Q: The target is the damage-inducible protein DinB from Gammaproteobacteria: MSPVQHYLLFAEYNQRMNGQLYQTIEPLSTETINQDRGLFFQSILGTLNHLLVGDLIWLRRFGHFSERYVSLASLVSWPVPTSLSDILYRDFSELKQARESLDRLIVEWLTNEVYSEDFIHKLVYANTAGVVSERNFGALISHLFNHQTHHRGQLSTVLSQLGVDVGTTDFLLEIPDDRI

The starting design is a 68-residue minibinder: SDEERRMLIYQILYIAEYLGLIPNGYDAYQAAYEILKTMSIDELREIAEELLEMFAERNGNSDDDAHF

Co-folded model of the target and the binder:
Amino acid sequence: MSPVQHYLLFAEYNQRMNGQLYQTIEPLSTETINQDRGLFFQSILGTLNHLLVGDLIWLRRFGHFSERYVSLASLVSWPVPTSLSDILYRDFSELKQARESLDRLIVEWLTNEVYSEDFIHKLVYANTAGVVSERNFGALISHLFNHQTHHRGQLSTVLSQLGVDVGTTDFLLEIPDDRI
Amino acid sequence: SDEERRMLIYQILYIAEYLGLIPNGYDAYQAAYEILKTMSIDELREIAEELLEMFAERNGNSDDDAHF
């Protein structure tokens, strides 16, 4: 398995888990998804928006890595977060469509534009305060997926307390069984 | 210093992209980087100050790098 194929497994897992999660949340009332549940970002809706915010910040930074990443230039049409707690989409249907579109973009980007040799290089990036970081590019992609899984774990706990089953969460399902 | 220059260049690039003064993506980012590399530190400080003012006008008191 090449390095890029390994990261593609994480992208496919991320896409499946977001699909399952949003399907499970969709029947819940607007009141329920907005209620403060003590999550770090307070509500289900707040946490879902934060996951989108985090991805947009990182994918824009990743767009600076290589001229091959033409798909990431499309992020110019996406909202620009004002804070980590910003509510980009208050309407669940719009939020779901945004999540689905961004997950498709991530899978397409890794499938078509990222090469295994990219993962050994460093990405240089900064924040508004001018703090510069220089970190391994592959490790930063891992951070994006790990961040997604972290917050989905918080959401699955809250959903379980509401009597909602998010389905199978095993990453194992994405790993090919080479006997078959 | 070399470190201050580097900080100013990347700060300018981040805010300029955020404000839509340069498009997203590699080509615009790299072209802007090459231009900024030729500037004096005083020019970079002035540009960074102006961009930070523009950023604050749009976003108020926002800190977009506060990750948990």

Where do they meet?

A: The site spans the target's helical surface around Arg60, His64 and Val76, and its strands and loop from Val124 to Glu134. The binder's first helix supplies many of the contacts. All structures and outcomes here are computational predictions, not experimental measurements.

Q: How does a candidate fare with the binder substitutions arginine 6 to methionine, glutamine 11 to tyrosine and asparagine 59 to aspartate?

A: It scores far below the starting design, which remains the parent sequence. Binder Arg6 had a salt bridge to target Glu134, and Gln11 a hydrogen bond to the target's Thr128 backbone. Losing these may matter, but the candidate cannot be placed reliably.

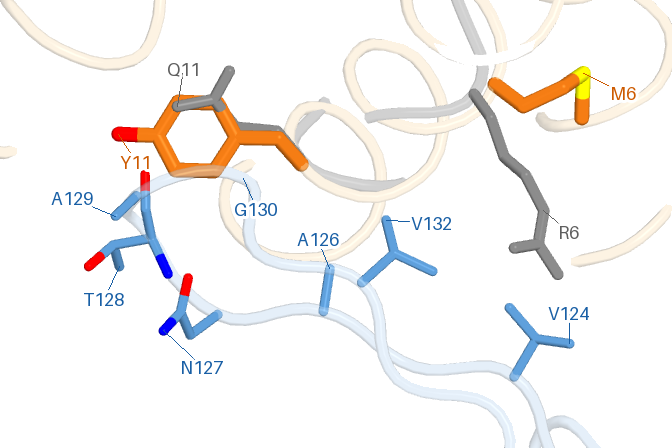
Glutamine 11 to tyrosine and arginine 6 to methionine, overlaid on the parent's pose near target Val124, Thr128 and Val132, with old side chains gray, new ones orange and target residues blue. Only one of the repeated predictions is pictured each time, with dashes for its possible hydrogen bonds; the text counts only contacts that most of the models share.

Q: What about phenylalanine 55 to leucine?

A: This is predicted to improve binding and becomes the parent sequence. Leucine keeps the contact with target Thr128 and adds Ala129, so a smaller hydrophobic group may fit this loop better.

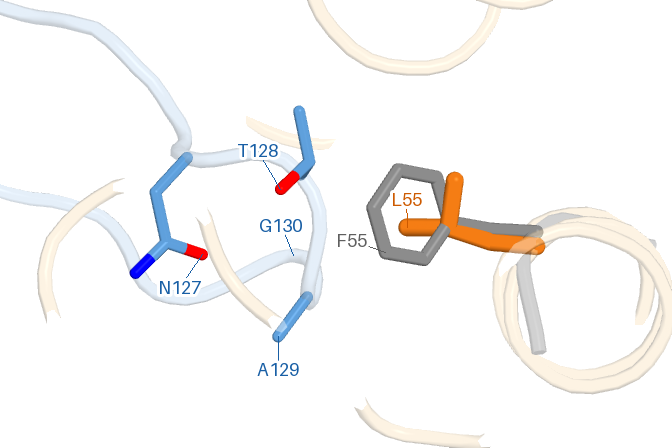
Phenylalanine 55 to leucine near target Thr128 and Ala129, with the old binder overlaid on the new pose.

Q: And tyrosine 29 to methionine, arginine 58 to glutamate and phenylalanine 68 to tryptophan?

A: Together they are predicted to impair binding greatly. Methionine still meets target His64, but glutamate loses arginine's hold on target Pro81 and Thr82, and tryptophan only grazes the surface where phenylalanine packed. Their separate effects are unknown.

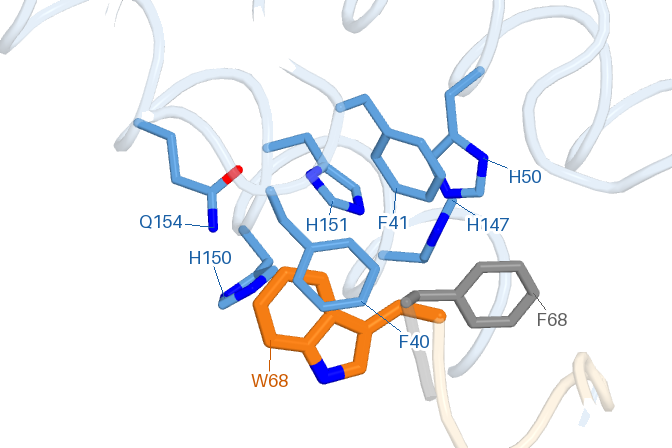
Phenylalanine 68 to tryptophan near target Phe41, His50 and His147.

Q: What does leucine 52 to glutamine do?

A: It scores below the parent sequence. Either side chain only brushes target Ala129 and Gly130, which explains little, though binder Asp65 loses a salt bridge to target Arg135.

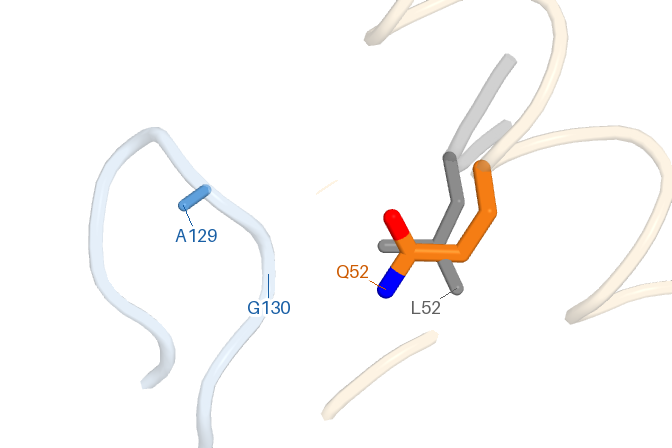
Leucine 52 to glutamine beside target Ala129 and Gly130.

Q: How about tyrosine 18 to isoleucine with asparagine 24 to phenylalanine?

A: The candidate scores about level with the parent sequence, which stays. Phenylalanine spreads across target Arg60, His64, Ala73, Leu75 and Val76, while isoleucine gives up tyrosine's packing against target Ile57 and Thr128. A gain and a loss may cancel.

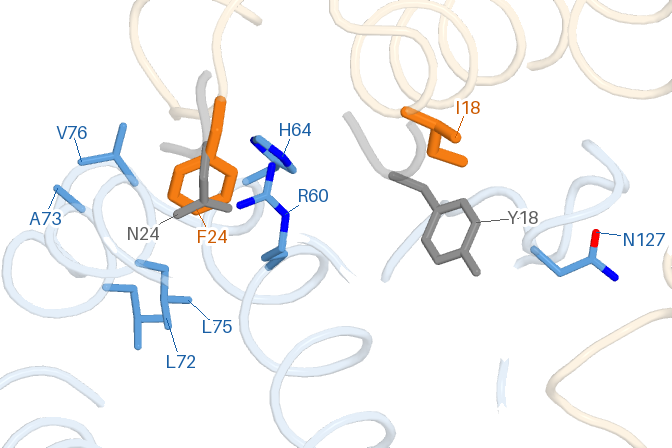
Asparagine 24 to phenylalanine and tyrosine 18 to isoleucine, with target Arg60, His64, Val76 and Asn127.

Q: And arginine 6 to proline with serine 62 to asparagine?

A: Predicted binding is essentially unchanged, and neither is kept. Both positions have little contact with the target in this pose, before or after.

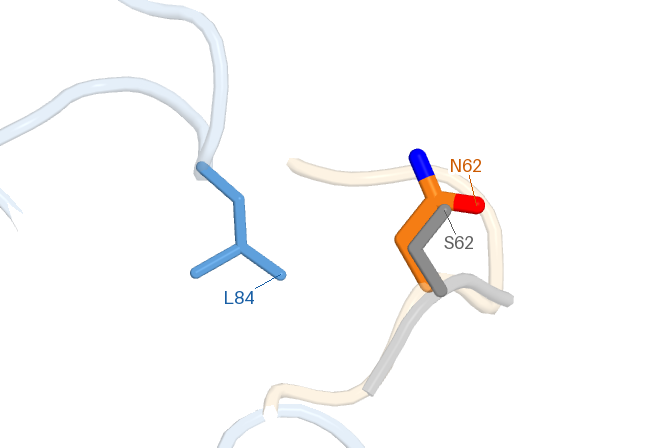
Serine 62 to asparagine near target Leu84.

Q: What happens with isoleucine 15 to leucine, asparagine 24 to tyrosine and histidine 67 to tryptophan?

A: This candidate scores above the parent sequence and replaces it. Tyrosine keeps asparagine's contact with target Arg60 and hydrogen bond to the Leu72 backbone, while also covering His64, Leu75 and Val76. Position 67 moves from target Phe40 to Ile57, Arg61 and Ser83, and position 15 stays against target Gly130. The pose also shifts, and no single substitution can take the credit.

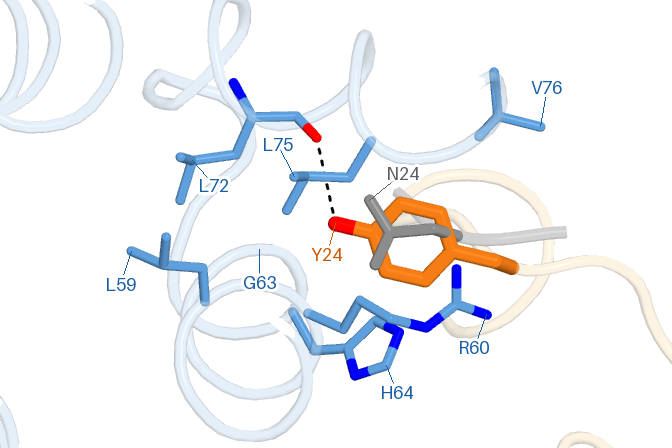
Asparagine 24 to tyrosine among target Arg60, His64, Leu72, Leu75 and Val76.

Q: What about tyrosine 24 to aspartate?

A: It is predicted to impair binding severely. Aspartate forms a salt bridge with target Arg60 but leaves His64, Leu72 and Leu75. The charge pair apparently cannot replace a ring covering this partly hydrophobic patch.

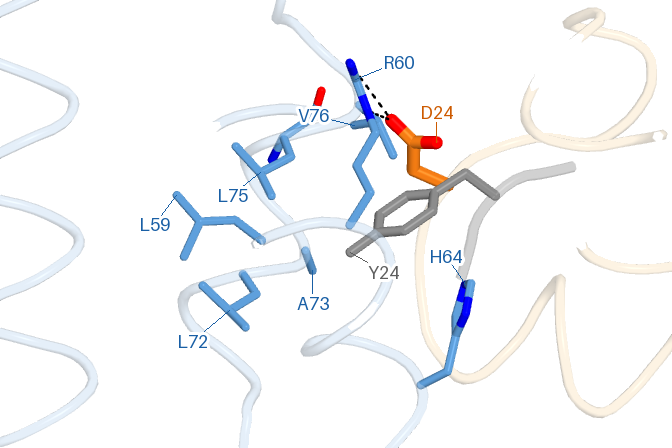
Tyrosine 24 to aspartate near target Arg60, His64 and Val76.

Q: And tyrosine 10 to glutamine, tyrosine 24 to glutamate and asparagine 59 to arginine?

A: That combination scores far below the parent sequence. It removes the rings lying against target Val124 and the Leu75 patch, a plausible cause, but no dependable pose emerges to show the new contacts.

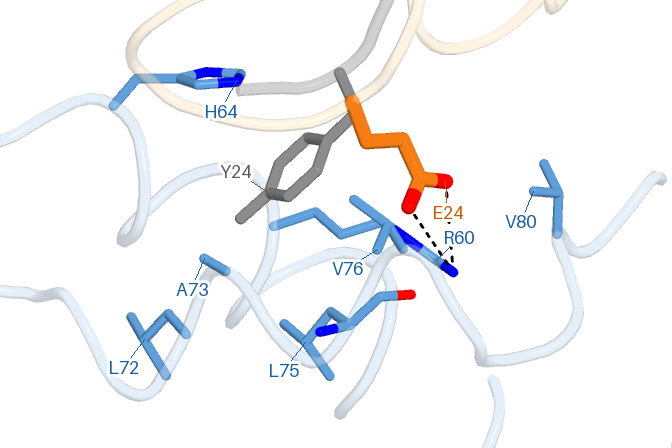
Tyrosine 24 to glutamate with target Arg60, His64, Leu75 and Val76.

Q: How does leucine 52 to glutamine fare alongside tryptophan 67 to leucine?

A: The pair is predicted to improve binding, and both enter the parent sequence. Glutamine now hydrogen-bonds to the backbone of target Thr128 and Gly130 and rests on Ala129, while leucine at 67 makes only glancing contact where tryptophan had packed. Glutamine alone scored below an earlier parent, so its value may depend on the shifted pose or on position 67.

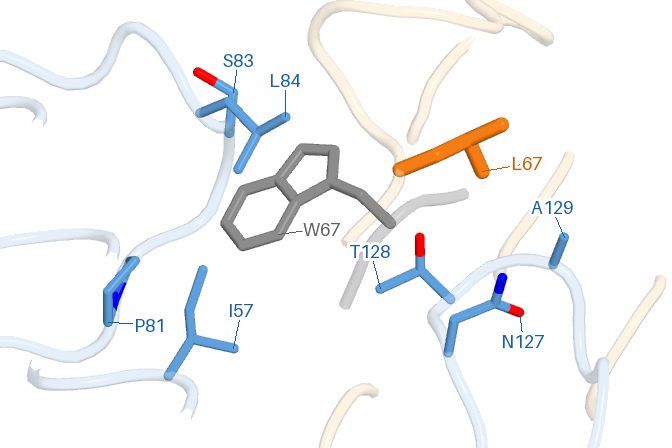
Tryptophan 67 to leucine near target Ile57, Ser83, Leu84 and Thr128.

Q: What of arginine 6 to glutamate, tyrosine 10 to arginine and tyrosine 18 to isoleucine?

A: The candidate falls far below the parent sequence. Position 10 still reaches target Val124, but position 6 loses its salt bridge to target Glu134. Isoleucine, having no hydroxyl, also drops tyrosine's hydrogen bonds to target Arg61 and the Ala126 backbone. Either loss could contribute.

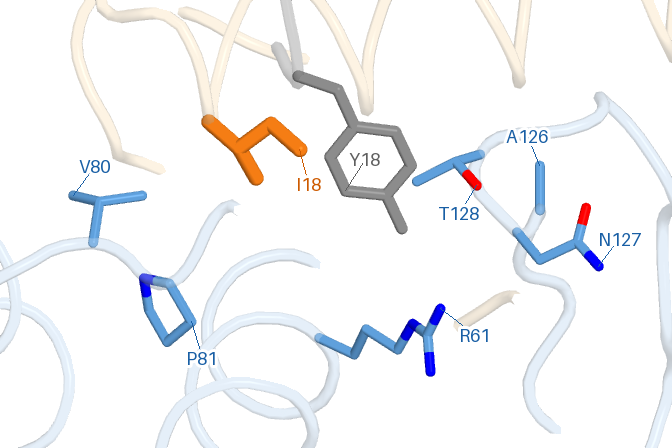
Tyrosine 18 to isoleucine near target Arg61, Val80 and Ala126.

Q: And tyrosine 26 to glutamate?

A: This is predicted to impair binding greatly. Tyrosine lies along target His64 through Glu67. Glutamate hydrogen-bonds to target His64, but gives up that packing and brings a negative charge near Glu67, probably adding repulsion.

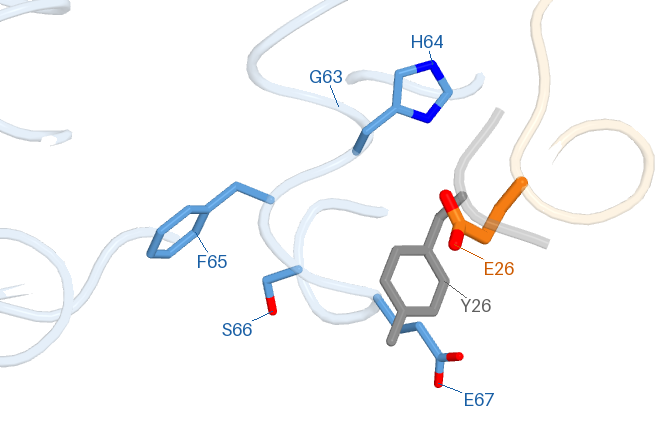
Tyrosine 26 to glutamate beside target Gly63 through Glu67.

Q: What does tyrosine 24 to phenylalanine do?

A: It scores about the same, so tyrosine stays. The ring covers the same patch without the hydrogen bond to target Leu72, suggesting that packing matters more here than the hydroxyl.

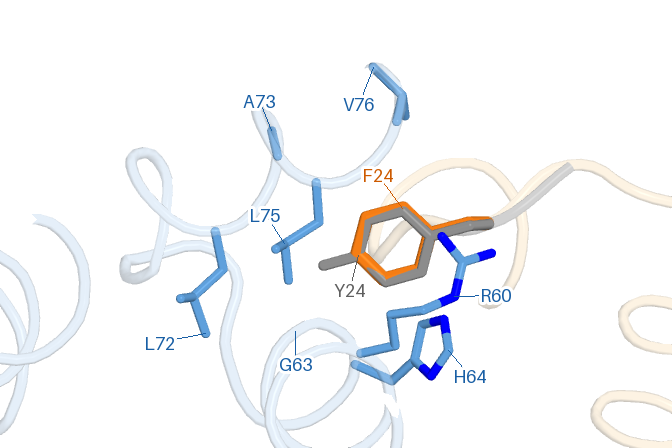
Tyrosine 24 to phenylalanine among target Arg60, His64, Leu72 and Val76.

Q: How about tyrosine 18 to proline with tyrosine 26 to phenylalanine?

A: They score far below the parent sequence. Phenylalanine preserves the packing along target His64 through Glu67, whereas proline makes no lasting contact and may distort the binder's first helix. Proline is the likelier cause, though it is not isolated.

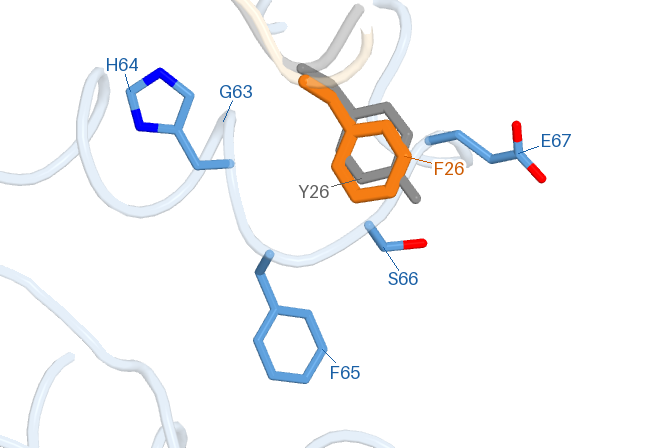
Tyrosine 26 to phenylalanine beside target His64, Phe65, Ser66 and Glu67.

Q: And glutamine 11 to threonine with phenylalanine 68 to methionine?

A: These are predicted to impair binding. Threonine keeps the hydrogen bond to target Gly130 but no longer reaches Val132. The pose shifts, and methionine leaves phenylalanine's place among target Ile57, Leu84 and Thr128, merely skimming His50 and His147.

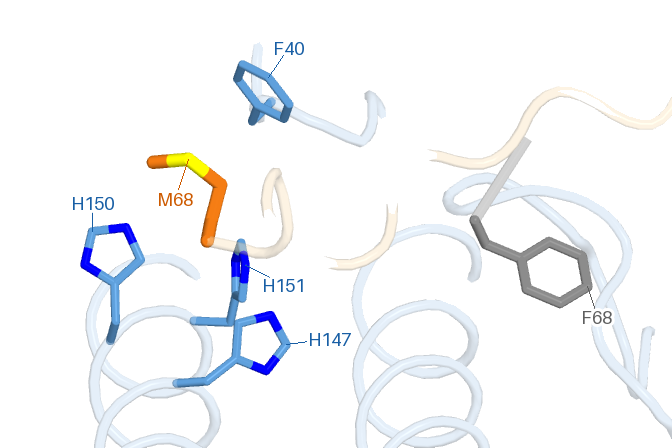
Phenylalanine 68 to methionine near target Phe40 and His147, with the old binder overlaid on the new pose.

Q: What about leucine 67 to methionine?

A: Predicted binding hardly changes, and leucine stays. Both side chains touch the target only lightly, around Leu84, so little seems at stake in the exchange.

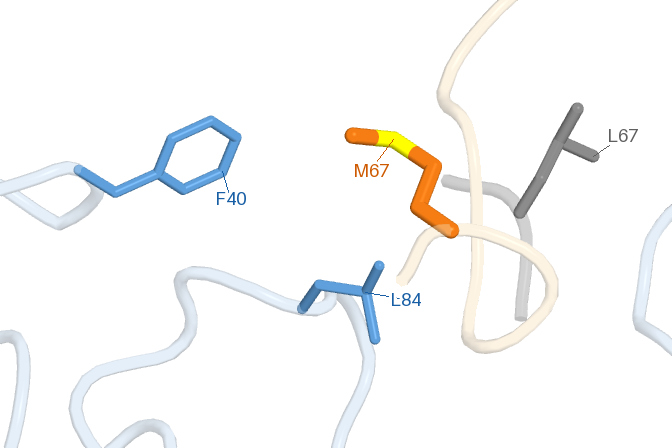
Leucine 67 to methionine near target Phe40 and Leu84, with the old binder overlaid on the new pose.

Q: How do leucine 15 to threonine and tyrosine 26 to threonine fare?

A: This candidate scores far below the parent sequence. The smaller side chains lose the packing against target Gly130 and His64 through Glu67, respectively. The pose shifts, and binder Glu17 loses its salt bridge to target Arg60. Threonine may be too short to fill these spaces.

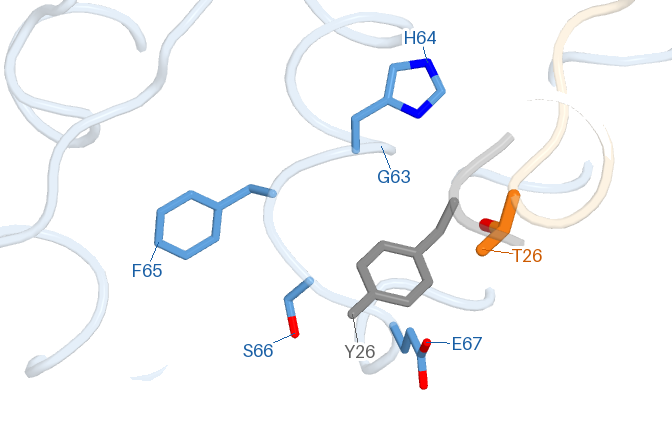
Tyrosine 26 to threonine beside target Gly63 through Glu67.

Q: And tyrosine 10 to tryptophan?

A: It is predicted to impair binding severely. Both rings meet target Val124, so the local contact does not explain it. Binder Tyr18, however, loses its hydrogen bonds to target Arg61 and Ala126, suggesting that the bulkier ring disturbs how the first helix sits.

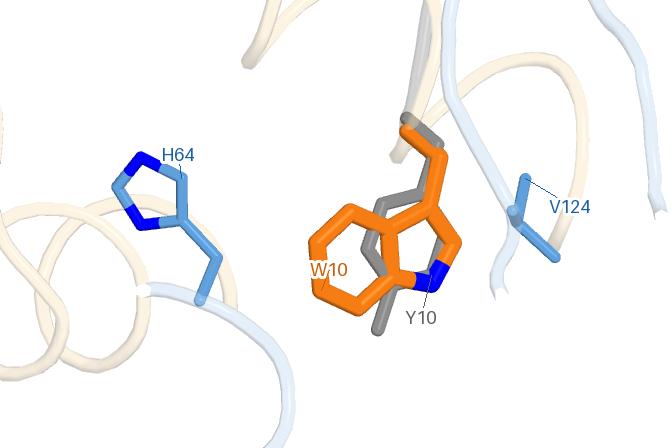
Tyrosine 10 to tryptophan near target His64 and Val124.

Q: Which candidate is best overall?

A: The one carrying isoleucine 15 to leucine, asparagine 24 to tyrosine, leucine 52 to glutamine, phenylalanine 55 to leucine and histidine 67 to leucine. It scores far above the starting design.

Its sequence is: SDEERRMLIYQILYLAEYLGLIPYGYDAYQAAYEILKTMSIDELREIAEELQEMLAERNGNSDDDALF

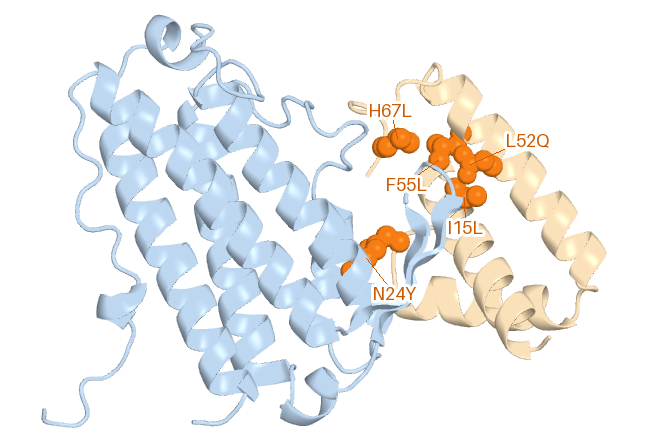
The whole final complex, with the target pale blue, the binder pale orange and side chains that differ from the start as orange spheres.

Q: What does this target want from a binder?

A: The predictions favor aromatic rings around target His64: tyrosine or phenylalanine at binder position 24, and tyrosine at 26. In the binder's first helix, they favor keeping Tyr10 against target Val124, and Tyr18 within hydrogen-bonding reach of target Arg61 and Ala126. Binder Tyr14 adds packing, while binder Arg6 and Glu17 pair with target Glu134 and Arg60.

The target's Thr128 to Gly130 stretch offers backbone hydrogen bonds to binder Gln11 and, in the final setting, Gln52, along with packing for binder Leu15, Leu55 and Phe68. Binder position 67 accepts leucine or methionine alike.

The predictions disfavor acidic side chains at binder positions 24 and 26, even where a salt bridge or hydrogen bond forms, and tryptophan at 10. Replacing binder Tyr18 or Phe68 also looks risky, though that evidence comes only from combined substitutions.